A helical minibinder against a viral IrrE N-terminal-like domain

We begin with a 92-residue binder that laid its first and third helices against a strand of its target, an IrrE N-terminal-like domain-containing protein from a prokaryotic dsDNA virus. No affinities were measured here, so every structure and outcome is a prediction.

The target's sequence was: MKQLYHWEIQSIIDSYDLESIYFITDSSRLKGQYIAEDDAIILNPKQTKKEFTLSLLHEICHALDCKKLGVTKYLKKYNQASQIALHNGLDFYNDNKWEIRAEKFAHREYKLLKFNKKEK

The starting binder's sequence was: MSDEEEEEALREAFREILRAARRIDKEIRELAKRPTREDLERLTRKVEALERDMERAGRRFPANPDMREFVAYVKRRLRRLLRRFAERLAAQ

Structure prediction before any mutation:
Amino acid sequence: MKQLYHWEIQSIIDSYDLESIYFITDSSRLKGQYIAEDDAIILNPKQTKKEFTLSLLHEICHALDCKKLGVTKYLKKYNQASQIALHNGLDFYNDNKWEIRAEKFAHREYKLLKFNKKEK
Amino acid sequence: MSDEEEEEALREAFREILRAARRIDKEIRELAKRPTREDLERLTRKVEALERDMERAGRRFPANPDMREFVAYVKRRLRRLLRRFAERLAAQ
């Protein structure tokens, strides 16, 4: 299945006012990753177009949260959420509230992208 | 060199380019608030130096399509920022 073109990725990022962000494709095992210290999104291009778009939107949510809080505070709160999940006997990633928030954001925004595409 | 060492070298090259690009990017945007010809010339030399570093990275990892695409992306982005800087300078 054909991946998003580079201009499509940039267009989506631009719609969220994230002008400082850079993106890298990496065929590693991670679907996507946001690196707060570098304000960069890493995406695995070996995903379906839908999966890749959802991964992009997931990482955009982290970037927006980091932009709002600042790098130091974002990392502190993210790490605290991981520790809370571990303390409760849960998964430090999948049960981290910031990851749950990002996944919900991705699905909501994906529906909005599909809606806007149909109106054009 | 082992496969693990090659992968580490590739990731390090990505990080080095990313961080250098971001430093130049930030400097262009900050100085664009009050652009001068001296700053445009200096920033252009910084972009050219990074482009040479990226050419070397491309030669070290010639078969890596992610590196190739990233290098092209960084070049386009920084050159666009320089053009916008020059346009602001001319409009003063």

The binder's L18, A21, R22, D25, Y73 and R77 surrounded the target's Y22. Beside them, binder F14 and F70 rested on target I24, while binder R19 formed a salt bridge with target D38. Each mutant was built from the current lead, initially this design, and compared with it. Replacements always refer to the binder.

With R22→Y and L78→E, the binder was predicted to grip the target far worse. No reliable pose emerged. R22 had hydrogen-bonded to the backbone of target S20 and D38, which tyrosine might not reproduce, while glutamate put a charge where L78 had grazed target Y22. Either could have been responsible.

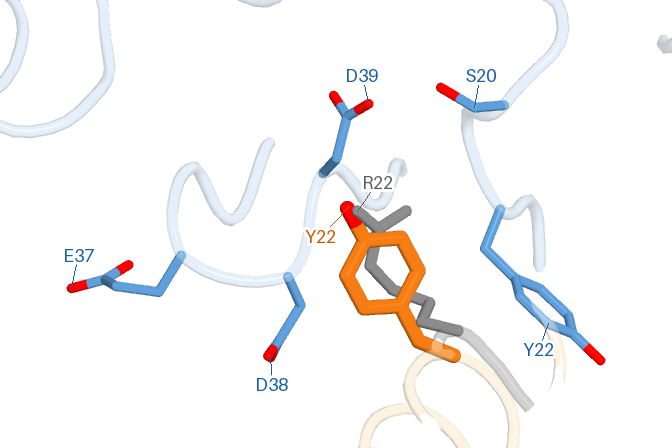
R22→Y is shown near target S20, Y22, E37, D38 and D39, with the old side chain gray, the new one orange and target residues blue. These views use one predicted model apiece and draw its polar contacts as dashes; the text goes by what most predictions agree on, which may be fewer bonds.

The replacement E4→G left predicted affinity about as it was. Neither residue kept steady contact with the target. Binder R77 lost its hydrogen bond to target Y22, apparently at little cost, and the lead stayed.

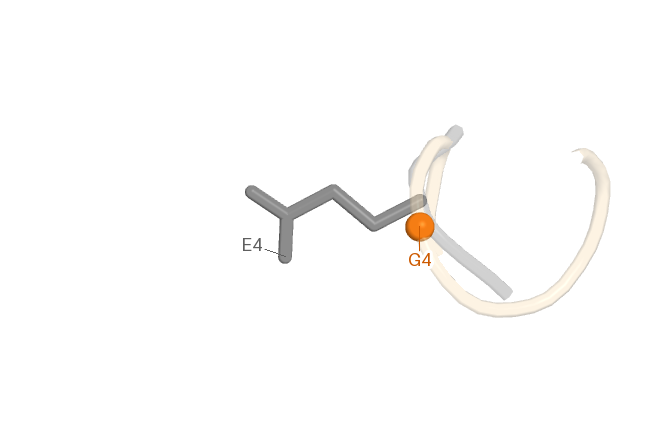
E4→G is shown with no target residue close enough to draw.

Carrying R15→L and F70→H, the binder was probably much weaker than the current lead, as modelled. It had no convincing placement. R15 had made no lasting contact, whereas F70 had covered target I24. A more polar ring may have weakened that patch, but the two effects could not be separated.

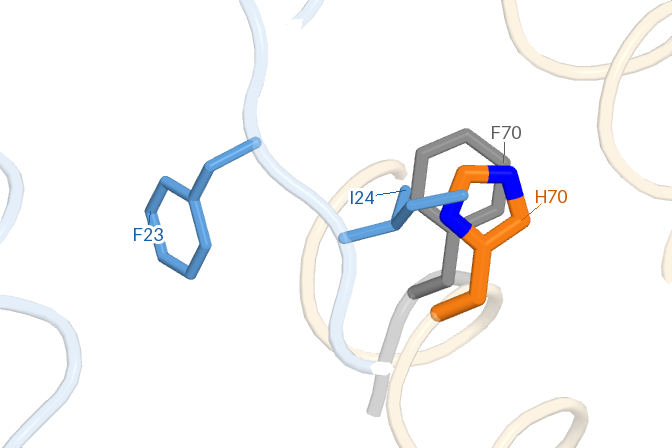
F70→H is shown beside target F23 and I24.

The mutant with D25→F and Y73→A was a far weaker binder in the predictions. Its position on the target was uncertain. Phenylalanine could not keep D25's hydrogen bond to target Y22, and alanine removed the ring that had lain against target H6, Y22 and F23. Both losses plausibly mattered.

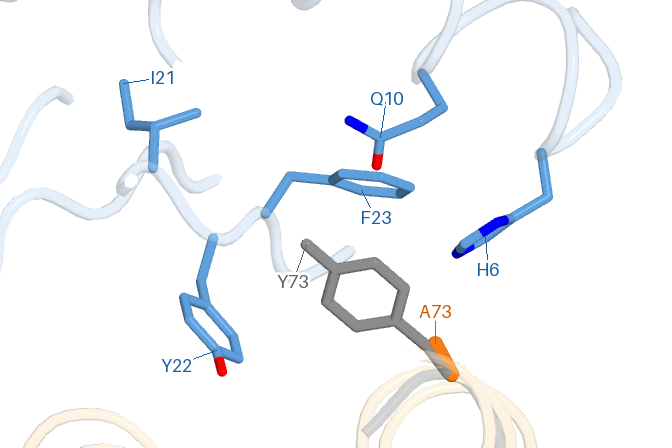
Y73→A, laid onto the earlier design's pose, is shown with target H6, Q10, I21, Y22 and F23.

The binder bearing F14→Q was expected to stick worse than the current lead. Phenylalanine had packed against target I24, but glutamine only brushed I24 and T25. Binder R22 gained a salt bridge to target D39, which seemingly did not make up for the thinner nonpolar cover in this design.

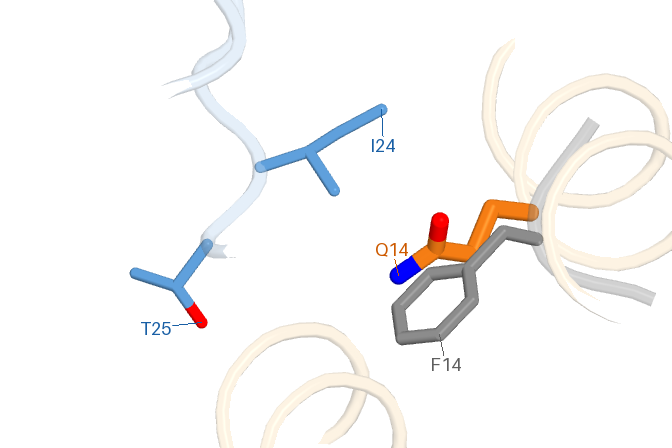
F14→Q is shown beside target I24 and T25.

After D66→L and E69→D, computed affinity was greatly reduced. The complex could not be placed with confidence. Leucine relieved a like-charge encounter with target D26 but gave up a hydrogen bond to target T25, and aspartate shortened a side chain that had only just reached T25. These modest contacts did not explain so large a fall.

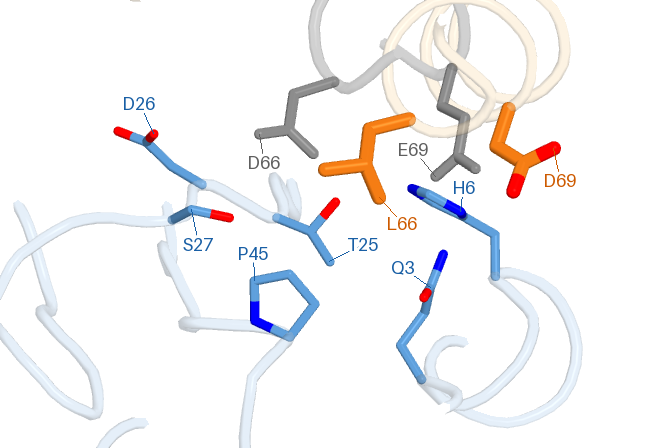
D66→L and E69→D are shown with target Q3, H6, T25, D26, S27 and P45.

With R19→Y, A21→R, F70→N and V74→M, the predicted grip was far worse. No dependable pose was found. This mutant removed the charge paired with target D38, took a ring away from target I24 and enlarged two residues beside target Y22. Crowding was a possibility, though no single replacement could be blamed.

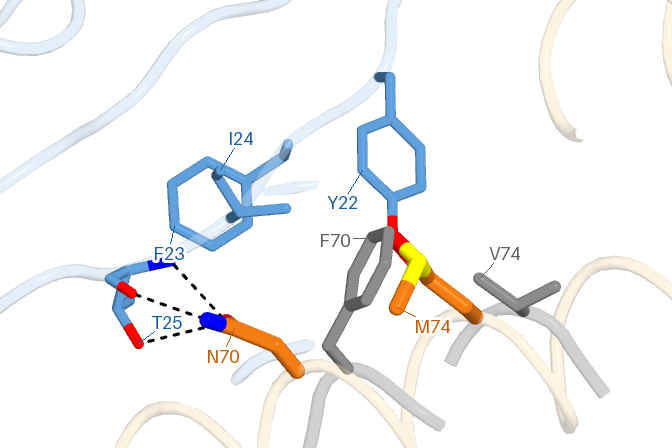
F70→N and V74→M are shown with target Y22, F23, I24 and T25.

Together, R11→L, F14→Q, D66→L and R77→K improved predicted affinity. This mutant became the current lead. Where R11 had lacked a steady partner, leucine packed on target I24 and D26. Q14 now sat against I24 too, and L66 lightly touched target T25, S27 and P45. K77 kept arginine's hydrogen bonds to the backbone of target E19 and I21, lost the one to Y22 and added packing on Q10.

Elsewhere, binder L18 shifted from target D38 toward I24, binder R22 paired with target D39, and binder R29 reached the backbone of target E19. Notice that F14→Q had hurt on its own. The new leucine nearby may have supplied the missing nonpolar cover, but the gain belonged to the four replacements as a group.

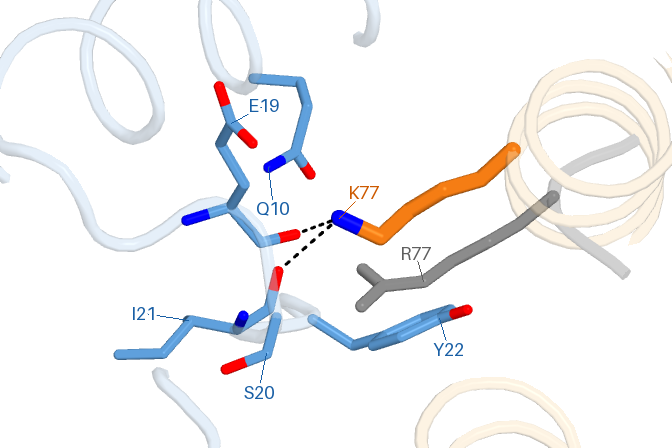
R77→K is shown with target Q10, E19, S20, I21 and Y22.

Carrying L66→R and Y73→R, the binder was predicted to be much weaker than the current lead. It found no settled pose. L66 had made only glancing contacts, but Y73 had packed on target H6, Q10, Y22 and F23, with hydrogen bonds to Q10 and the F23 backbone. A flexible, charged arginine probably suited that site poorly, although position 66 may have contributed.

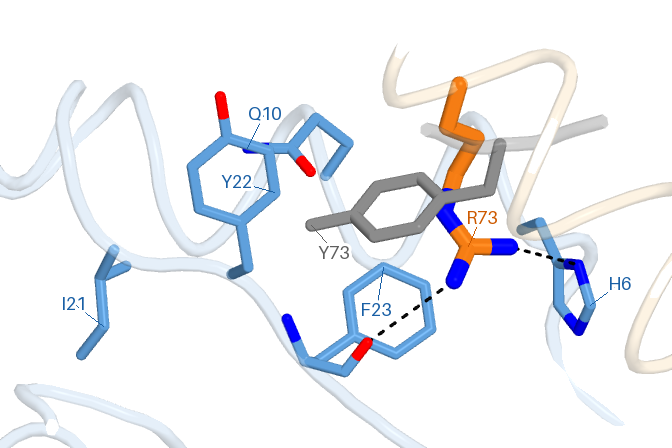
Y73→R is shown with target H6, Q10, I21, Y22 and F23.

The Y73→V mutant was a far weaker binder by computation. Again there was no trustworthy pose, and this time the cause lay at one position. Valine was nonpolar, but it lacked tyrosine's reach, flat ring and hydroxyl. Hydrophobicity alone was apparently not enough here.

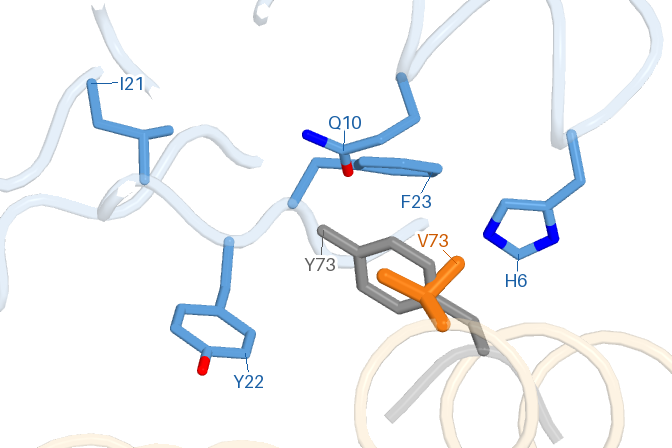
Y73→V is shown with target H6, Q10, I21, Y22 and F23.

The binder bearing R15→L was predicted to stick better than the current lead. It took over as lead. R15 had by then formed a salt bridge with target D38, and leucine traded that for packing on target I24. Exposed salt bridges compete with water, so burying more of the isoleucine was probably worth more. The same replacement had fared badly alongside F70→H in the starting design.

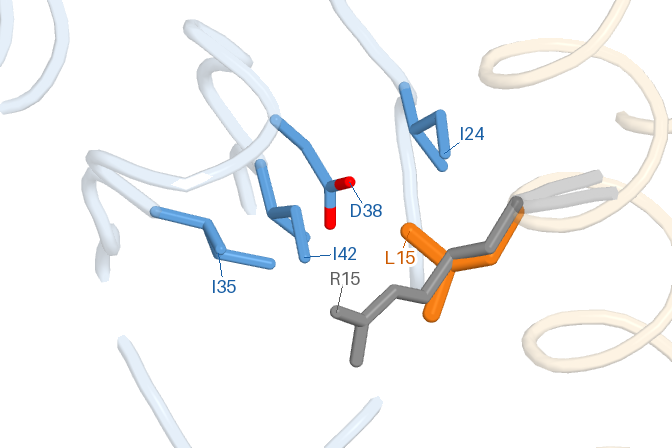
R15→L is shown with target I24, I35, D38 and I42.

Following E7→N, D25→A, Y73→F and L78→H, modelled affinity fell sharply. N7 and H78, like their predecessors, barely met the target. A25 lost the hydrogen bond to target Y22 and most of its packing. F73 still lay against target H6, Q10 and Y22, but lost both of tyrosine's hydrogen bonds and its contact with F23, while binder K77 no longer packed on Q10. The missing hydrogen bonds were likely culprits, though none was tested alone.

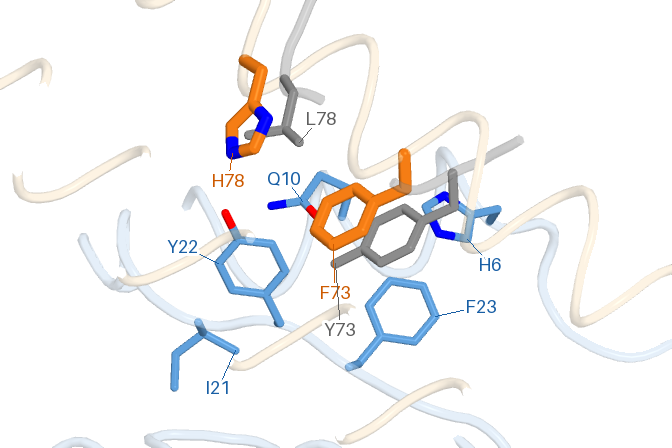
Y73→F and L78→H are shown with target H6, Q10, I21, Y22 and F23.

With K26→V, the binder was expected to hold the target about the same. Neither side chain engaged the target consistently, which fitted the indifference to losing a charge. The lead was retained.

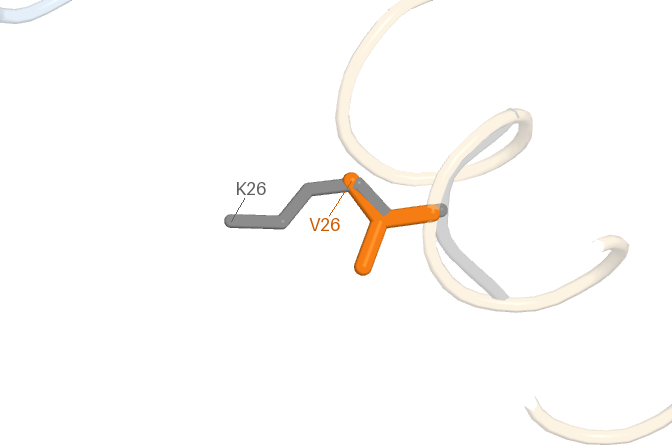
K26→V is shown without target residues, as none lay near enough.

The replacement L11→T greatly weakened predicted affinity. Threonine kept leucine's contact with target D26 and added a hydrogen bond to it, and binder Q14 gained one to the backbone of target T25. However, binder E7 now lay close to the like-charged D26. That repulsion and the smaller nonpolar side chain may have outweighed the new bonds, although the contacts did not fully account for the drop.

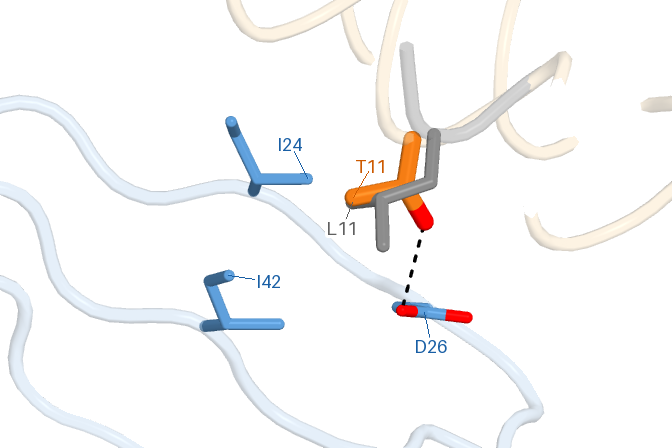
L11→T is shown with target I24, D26 and I42.

Carrying R56→A and F70→H, the binder was computed to be stronger than the current lead. Both replacements were carried forward. Position 56, on the second helix, had no steady target contact before or after. H70 packed on target I24 as phenylalanine had, and binder Q14 gained a hydrogen bond to the backbone of target T25. That bond had also appeared with L11→T, so it was no guarantee of improvement, and the source of the gain remained unclear. Still, R15→L and F70→H, so poor a pair in the starting design, now coexisted in the lead.

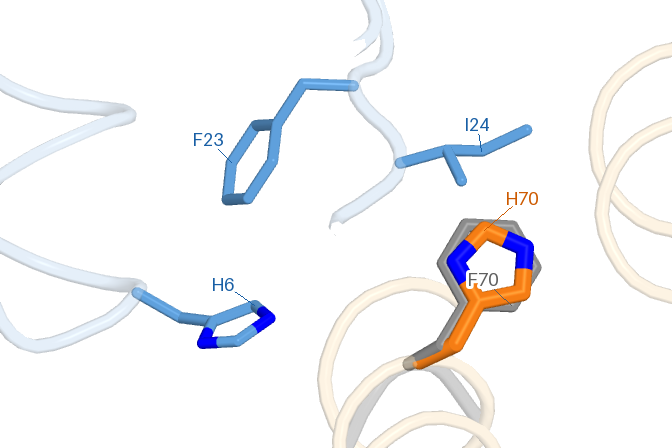
F70→H is shown with target H6, F23 and I24.

The E7→R mutant was about equal to the current lead in predicted binding. Arginine kept the packing on target S28 and formed a salt bridge with target D26, while binder R22 added packing on target D39. But R7 also approached the target's own R29, so attraction and repulsion may have cancelled. It was not kept.

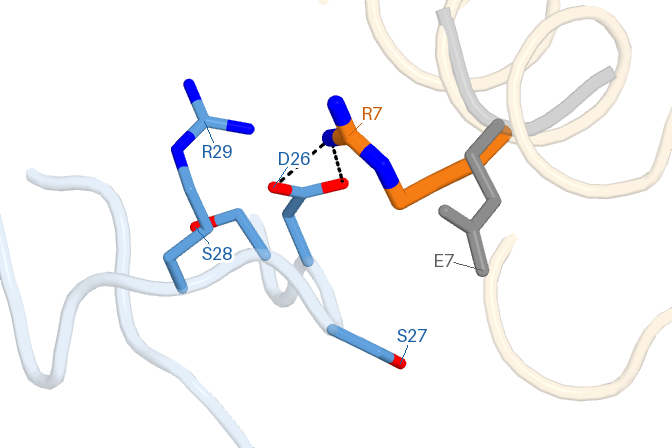
E7→R is shown with target D26, S27, S28 and R29.

The best design therefore carried R11→L, F14→Q, R15→L, R56→A, D66→L, F70→H and R77→K. It had a confidently modelled interface and was predicted to bind far better than the starting design.

Its sequence was: MSDEEEEEALLEAQLEILRAARRIDKEIRELAKRPTREDLERLTRKVEALERDMEAAGRRFPANPLMREHVAYVKRKLRRLLRRFAERLAAQ

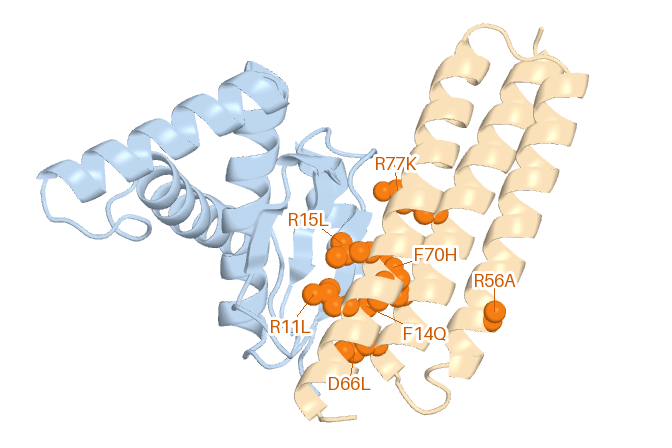
The whole final complex is shown with the target pale blue, the binder pale orange and the side chains that differ from the start as orange spheres.

So what did this target want? The predictions favored tyrosine at binder position 73, packed among target H6, Q10, Y22 and F23 and hydrogen-bonded there. They also favored nonpolar cover around target I24 and D26, with leucines at binder positions 11 and 15 joining L18. Polar Q14 and H70 suited this patch only in the company of other replacements.

Around target Y22, the favored design kept the binder's small A21, hydrogen-bonding D25 and long, basic K77. At the edges, binder R19 and R22 paired with target D38 and D39, and binder R29 and R84 with target E19, although none of these was tested alone.

The predictions argued against giving up Y73, shrinking L11 to threonine or enlarging the residues beside target Y22, the last on evidence from combined replacements only. They offered little reward for changing binder positions 4 and 26, or for adding a salt bridge that brought a like charge with it.